The target is a bacterial DUF2325 domain-containing protein.

Target sequence: MNIALLGGVKSLERKYKDIMKKHSCKVKLFNKYVPDMEKRMRSVDAVVLFSDTSSHKMVNTSQMMCKRKKIKMLRIKNGSISCLEESIAQLVEELRVCESCNLSPCQKKNAGCIK

Starting nanobody, numbered sequentially along the chain: QVQLQESGGGLVQAGGSLRLSCAASGSRFVIFEMGWYRQAPGKEREFVAAIDIDGITKYADSVKGRFTISRDNAKNTVYLQMNSLKPEDTAVYYCAVDTGSRRGFDYWGQGTQVTVSS

Computed backbone of the complex, before any changes:
Amino acid sequence: MNIALLGGVKSLERKYKDIMKKHSCKVKLFNKYVPDMEKRMRSVDAVVLFSDTSSHKMVNTSQMMCKRKKIKMLRIKNGSISCLEESIAQLVEELRVCESCNLSPCQKKNAGCIK
Amino acid sequence: QVQLQESGGGLVQAGGSLRLSCAASGSRFVIFEMGWYRQAPGKEREFVAAIDIDGITKYADSVKGRFTISRDNAKNTVYLQMNSLKPEDTAVYYCAVDTGSRRGFDYWGQGTQVTVSS
């Protein structure tokens, strides 16, 4: 499972990587906006945005990209380790449920979907 | 896991107004679009209105000029102001959200009944 982490606190990047590895996630770190960010994020399954430590341009561009490419996006206010761990545990669980073959795996099955 | 709670349905006379609300809870995912669908007995569910995270709105032709959709991003809540209601607007109204699913709207509410009497 490939996750992009946008923003965050640079001194905590090793701890971010350790948390992501604990949840069996491959991580790409982007602590600031770069012009070819969309290209570098082609294969990610989800995005985590640390909104308080990200520029307005990074927030707007990443949100637009995730909307356009149908990528799930978590928004976390600060770069705290505890907030990341709680959020990533929920993210992994929601993505795993949609990938399960044992039952019709997505929550929307019982609600009816209209495209 | 997203949970949707609709409110504001009920009985109203033709020409009247109702305001529907739908609050989304239980997920940390960004909600990119919120919308309303409706289904009358014996008919297929049809699109009513949607609003995306940037505030861009879409309306079915049958409701343009009478219905107004809005959202509060901080509360993850969508509203449908329904004015100049007609008996043909009678239906169960469903809230729906898109959290970045490739299938479009991926979570749905249980629905709220709107009945417009002549």

All structures and binding effects here are computed predictions that would need testing in the laboratory.

## F32H and R102K

The binder's Phe32 rests against target Gln63, Cys66, Lys67 and Met73, while its Arg102 only grazes target Lys70. In what direction, if any, would F32H with R102K move binding?

Sharply downward, by prediction. The variant has no reliable docked position. Polar histidine may suit the surface around target Met73 poorly, though either replacement could be responsible.

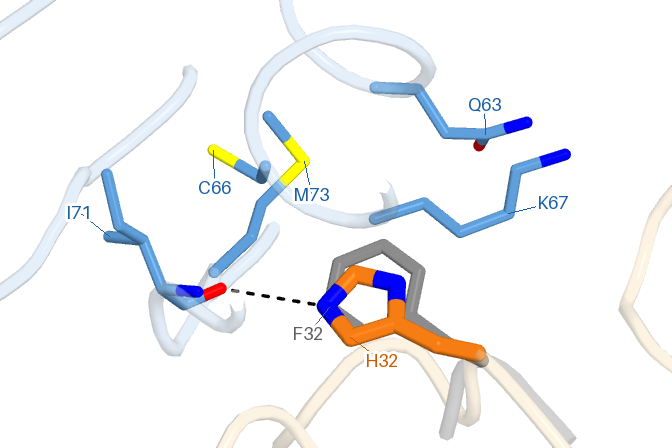
F32H beside target Gln63, Cys66, Lys67 and Met73, with the old side chain gray, the new one orange and target residues blue. Dashes in these pictures mark polar contacts in a single prediction; only those that persist from model to model count as bonds in the text.

## F29K and F32L

The binder's Phe29 lies against target Lys72, Leu74, Leu91 and Glu94, and its CDR1 neighbor Phe32 covers the patch around target Met73. Do F29K and F32L reduce affinity?

Yes, predicted affinity falls steeply, and no dependable complex emerges. Placing a charge between the target's leucines is probably costly, and leucine covers less surface than a ring, but these effects cannot be separated.

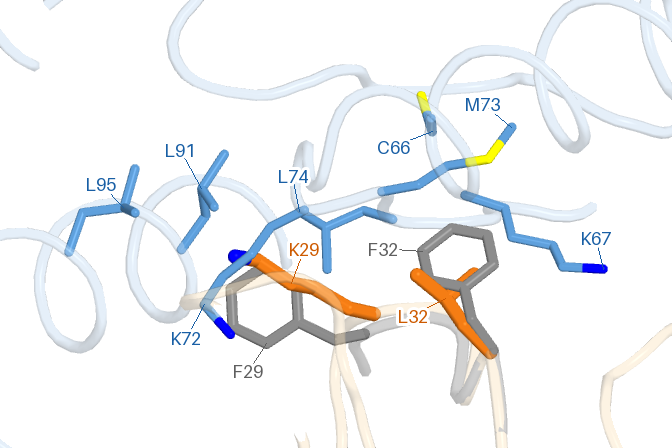
F29K and F32L laid onto the parent's pose, near target Lys67, Met73, Leu74 and Leu91.

## S101D

Ser101, in the binder's CDR3, makes only glancing contact with target Lys70. Is binding lost with S101D?

Yes, modelled binding declines greatly, leaving no trustworthy placement. An acid near a lysine might look attractive, and the known contacts do not explain the loss.

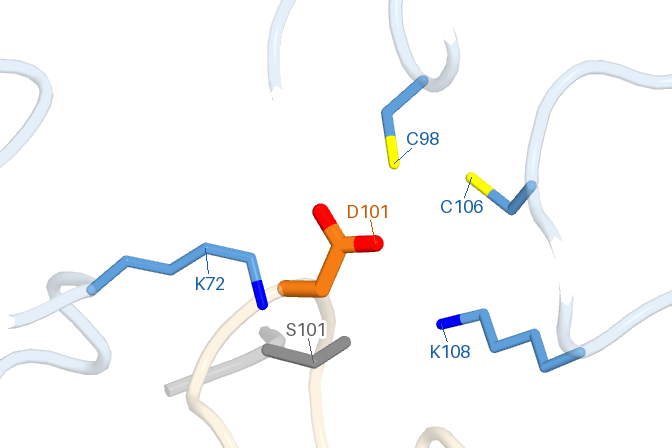
S101D laid onto the parent's pose, near target Lys72, Cys98 and Lys108.

## G100N

Gly100, also in CDR3, brushes target Lys70, Ile71 and Lys72. Would ordering G100N give me a better binder?

Yes, a better binder is predicted. Asn100 hydrogen-bonds to the backbone of target Cys66 and Ile71 and sits against Lys70 and Ile71, so its amide probably anchors a loop that glycine cannot. The binder shifts, gaining a backbone bond from Arg28 to target Arg75 and giving up framework contacts with target Glu94 and Ile114. G100N joins the parent sequence.

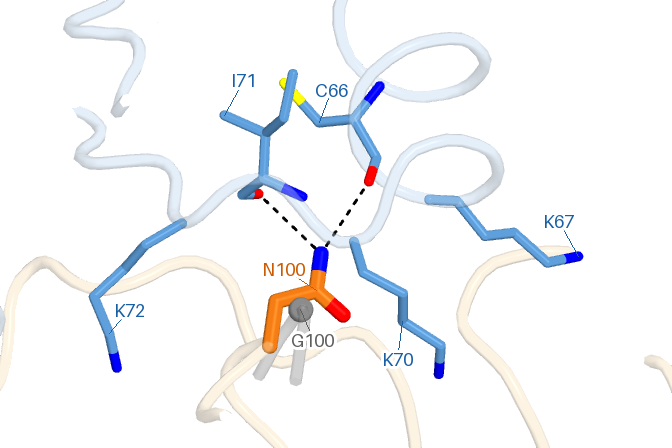
G100N with target Cys66, Lys70, Ile71 and Lys72.

## V30L and S101T

Val30 in CDR1 pairs its backbone with target Met73 and leans on Met73 and Arg75, while binder Ser101 now skims target Lys72. Do V30L and S101T make the binder stick better?

No, computed binding is worse. Leu30 keeps those contacts and adds target Gln63, and Thr101 meets target Cys98, but binder Asp98 loses its salt bridge to target Lys70. The extra bulk at either position may disturb the fit more than the new contacts repay.

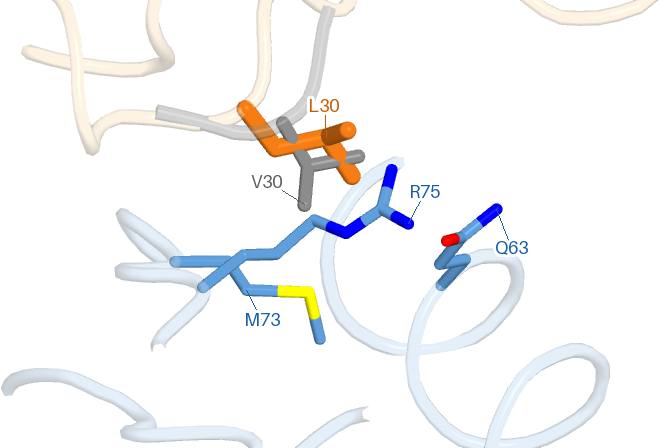
V30L with target Gln63, Met73 and Arg75.

## V30T and R102F

Binder Val30 sits against target Met73 and Arg75, whereas binder Arg102 has no lasting partner. Is V30T with R102F affinity-enhancing, affinity-reducing or neutral?

Strongly affinity-reducing, by prediction, with no convincing bound arrangement. Threonine resembles valine in shape but swaps a methyl for a hydroxyl, which may be unwelcome beside methionine. Phe102 could also contribute.

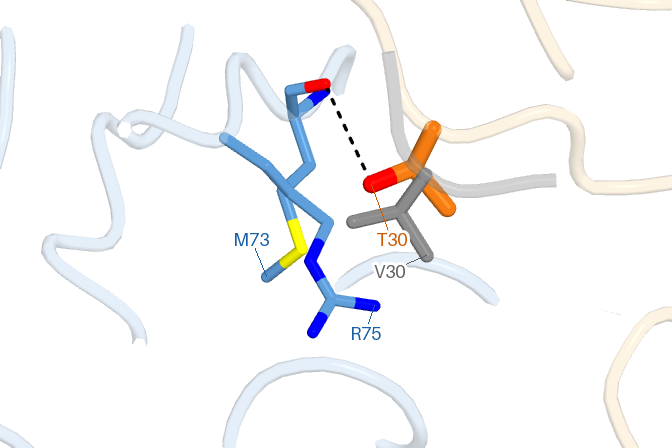
V30T with target Met73 and Arg75.

## R28F

Arg28 in CDR1 forms a salt bridge with target Glu86, a hydrogen bond with Ser87 and a backbone bond with Arg75. Which way, if any, would R28F move binding?

Upward, the prediction says. Phe28 keeps the backbone bond, lays its ring against target Leu74, Glu86 and Ser87, and bonds through its backbone to Gln90. Binder Ser27 and Thr99 gain hydrogen bonds to target Gln90 and Lys72, respectively. An uncharged side chain may settle here more easily than a long, flexible arginine, even at the cost of a salt bridge. R28F is carried forward.

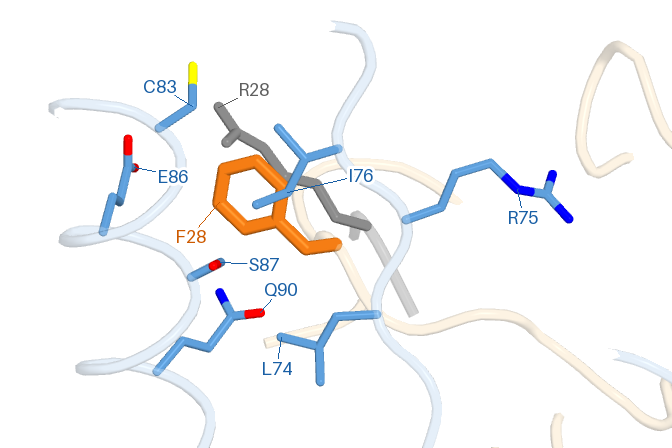
R28F with target Leu74, Arg75, Glu86, Ser87 and Gln90.

## N100G

Binder Asn100 holds the backbone of target Cys66 and Ile71. With Phe28 in place, does reverting through N100G reduce affinity?

Yes, predicted affinity decreases. Glycine retains only faint contacts, the binder shifts, and the recently gained bonds to target Gln90 and Lys72 disappear. This supports the idea that Asn100 steadies the interface beyond its own neighbors.

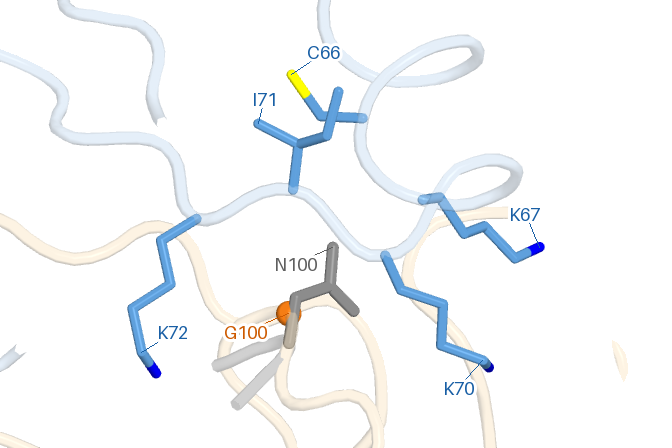
N100G with target Cys66, Lys70, Ile71 and Lys72.

## R103L

Arg103 in CDR3 just reaches target Cys98 and Cys101. Is binding lost with R103L?

No, modelled binding is preserved. Leu103 finds no persistent contact, so its hydrophobic surface apparently has little to cover. The parent sequence keeps arginine.

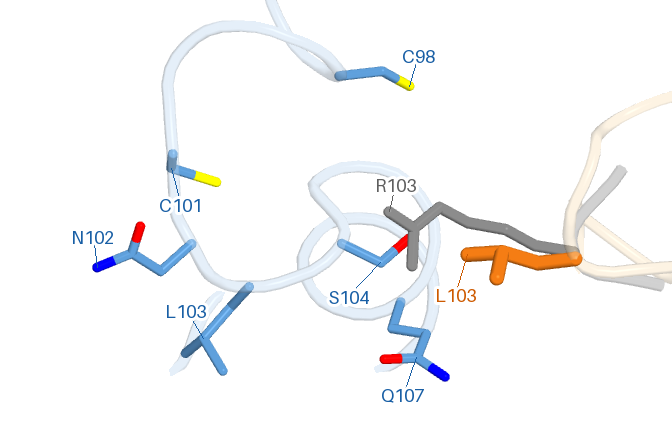
R103L near target Cys98, Cys101 and Asn102.

## F28N

The ring of binder Phe28 lies along target Leu74, Glu86 and Ser87. Would ordering F28N give me a better binder?

No, an equivalent one is expected. Asn28 retains the backbone bond to target Arg75 and hydrogen-bonds to Ser87, although contacts with target Gln90 and Gln63 are lost. A ring therefore seems optional, with a neutral polar group able to compensate. Phe28 stays.

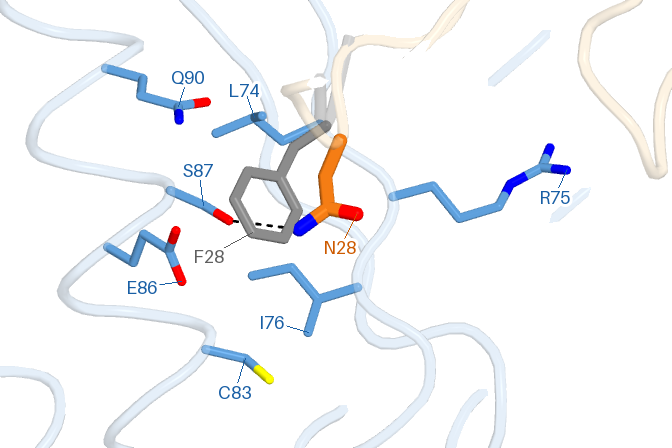
F28N with target Leu74, Arg75, Glu86 and Ser87.

## R103S

Binder Arg103 sits at the fringe of the interface, by target Cys98 and Cys101. Does shortening it through R103S make the binder stick better?

No, predicted binding stays roughly where it was. Ser103 merely grazes target Pro105, suggesting that neither length nor positive charge matters much here. The parent sequence is unchanged.

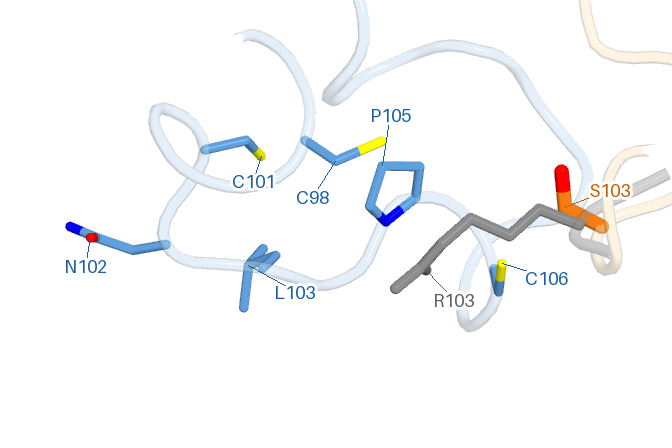
R103S near target Cys98, Cys101 and Pro105.

## R103K

R103K keeps the positive charge of the binder residue that skims target Cys98 and Cys101. Is this variant affinity-enhancing, affinity-reducing or neutral?

Neutral, as computed. The binder shifts, and Lys103 has no stable partner, again consistent with a side chain that contributes little. The replacement is not kept.

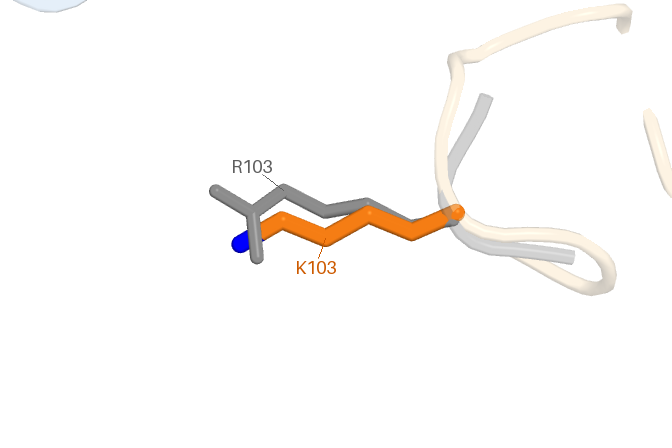
R103K with the parent laid onto the new pose and no target residue close enough to draw.

## R102P and D106Y

In CDR3, Arg102 lightly contacts target Lys70, while Asp106 forms a salt bridge with target Lys72 but lies near the like-charged Glu94. In what direction, if any, would R102P with D106Y move binding?

Upward, by prediction. The binder shifts, Pro102 nestles against target Leu95 and Cys98, and Tyr106 only brushes target Ala111 and Cys113. Binder Ser101 gains a hydrogen bond to target Lys72, and Phe28 trades target Leu74 for Cys83 and Gln90. Proline may stiffen the loop while covering a nonpolar patch, and removing aspartate may relieve repulsion. Neither can be credited alone, and both enter the parent sequence.

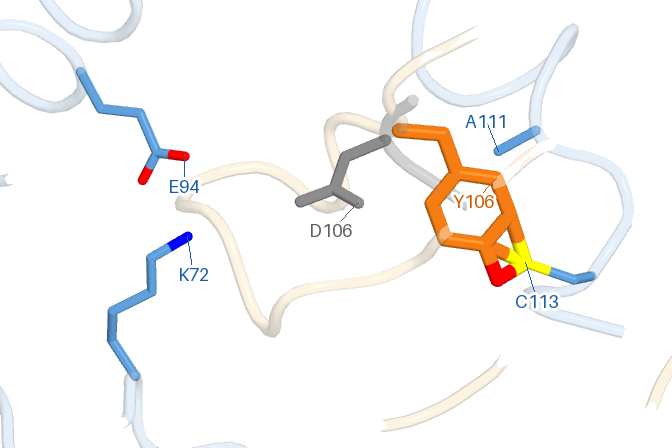
D106Y with target Lys72, Glu94, Ala111 and Cys113.

## G104I

Gly104 in CDR3 has only a marginal contact with target Ile114. Does G104I reduce affinity?

No, predicted affinity seems steady. Ile104 skims target Gly112 and Cys113, and binder Tyr107 comes against target Glu94. There appears to be room for bulk but little reward, and glycine stays.

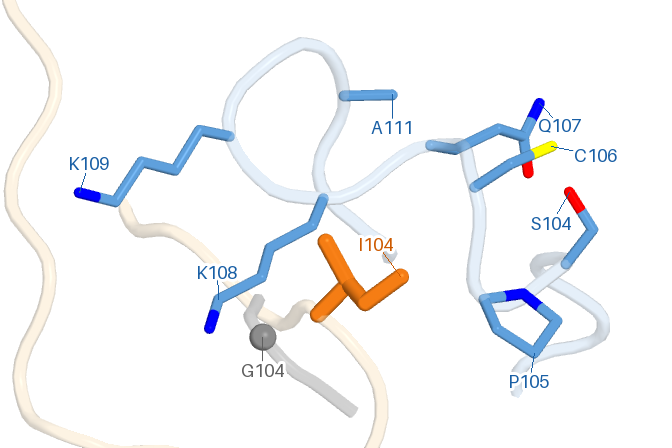
G104I near target Pro105, Cys106, Lys108 and Ala111.

## R103Q and G104D

Binder Arg103 now grazes target Cys98 and Lys108, and binder Gly104 brushes target Ile114. Is binding lost with R103Q and G104D?

Yes, modelled binding declines sharply. Gln103 and Asp104 make only slight contact with target Asn102 and Lys70, respectively. The binder shifts, and CDR1 loses a bond to target Gln90 and contact with Ile76 and Cys83. Because binder position 103 tolerates other replacements, the new acid is the likelier cause, though it is not tested alone.

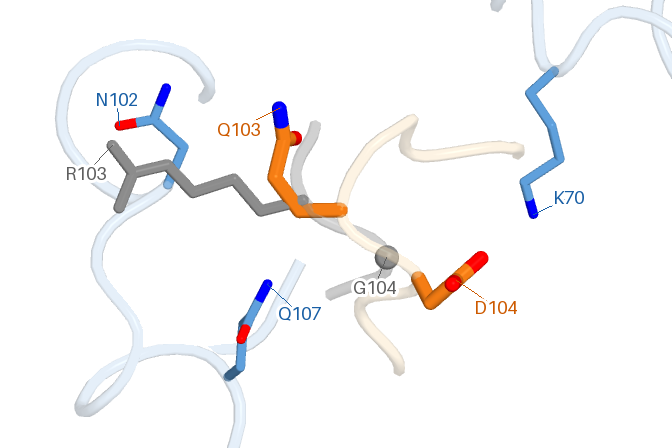
R103Q and G104D with the parent laid onto the new pose, near target Lys70, Asn102 and Gln107.

## I56Y

Ile56 in CDR2 scarcely reaches target Lys67. Would ordering I56Y give me a better binder?

No, the prediction is an equivalent binder. Tyr56 meets that lysine just as lightly, probably too far out for its ring to help. Isoleucine is retained.

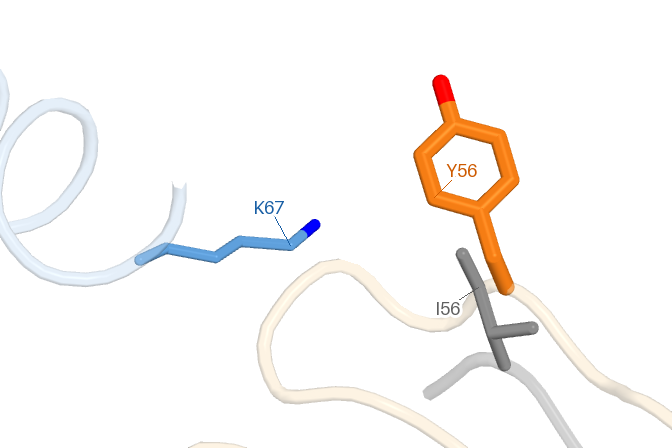
I56Y beside target Lys67.

## S27R and F28H

In CDR1, Ser27 skims target Gln90, while Phe28 fits against target Ile76, Cys83, Glu86, Ser87 and Gln90. Do S27R and F28H make the binder stick better?

No, they make predicted binding much worse. Arg27 forms a salt bridge with target Glu86, and His28 hydrogen-bonds to the same residue. However, His28 lacks the contacts with target Ile76 and Cys83, binder Gly26 loses its bond to target Gln90, and Phe29 parts from target Gln90 and Leu91. The new polar links may pull CDR1 out of its nonpolar seat, with neither replacement isolated as the cause.

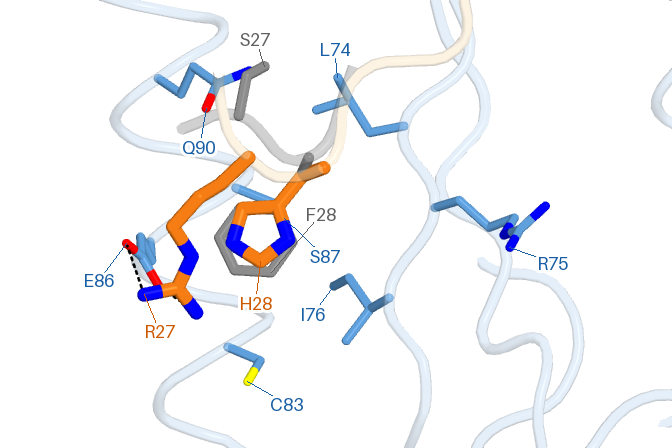
S27R and F28H with target Ile76, Cys83, Glu86 and Gln90.

## What this target favors

The best design carries R28F, G100N, R102P and D106Y, and is predicted to bind far better than the starting nanobody.

Its sequence: QVQLQESGGGLVQAGGSLRLSCAASGSFFVIFEMGWYRQAPGKEREFVAAIDIDGITKYADSVKGRFTISRDNAKNTVYLQMNSLKPEDTAVYYCAVDTNSPRGFYYWGQGTQVTVSS

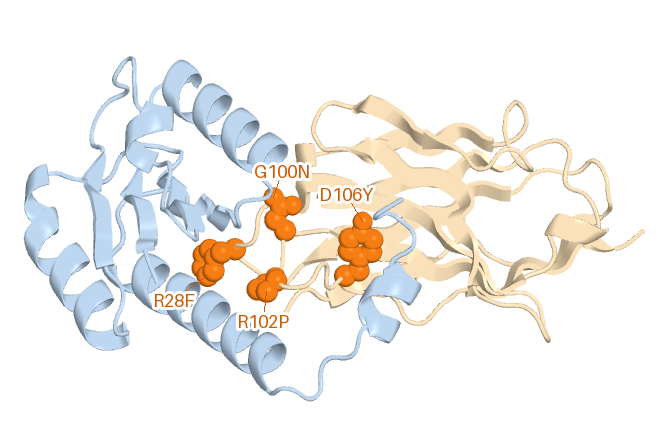
The whole final complex, target pale blue and binder pale orange, with side chains that differ from the start as orange spheres.

The predictions favor a CDR1 that pairs its backbone with the target strand at Met73 and Arg75, supported by nonpolar Phe29, Val30 and Phe32. Binder position 28 does better with phenylalanine than arginine, and asparagine serves about as well as the ring. In CDR2, Asp52 and Asp54 pair with target Lys67, though no variant tests their importance.

In CDR3, they favor Asn100 bonding to the target's backbone, a small Ser101 bonding to target Lys72 and Glu94, and Pro102 against target Leu95 and Cys98, in combination with Tyr106. Binder positions 56, 103 and 104 tolerate the single replacements tried, without benefit.

They disfavor aspartate at binder position 101 and possibly at 104, and a return to glycine at 100. They also discourage replacing Phe29, Val30 or Phe32, or trading CDR1's close fit for polar links to target Glu86, although that evidence comes entirely from paired replacements.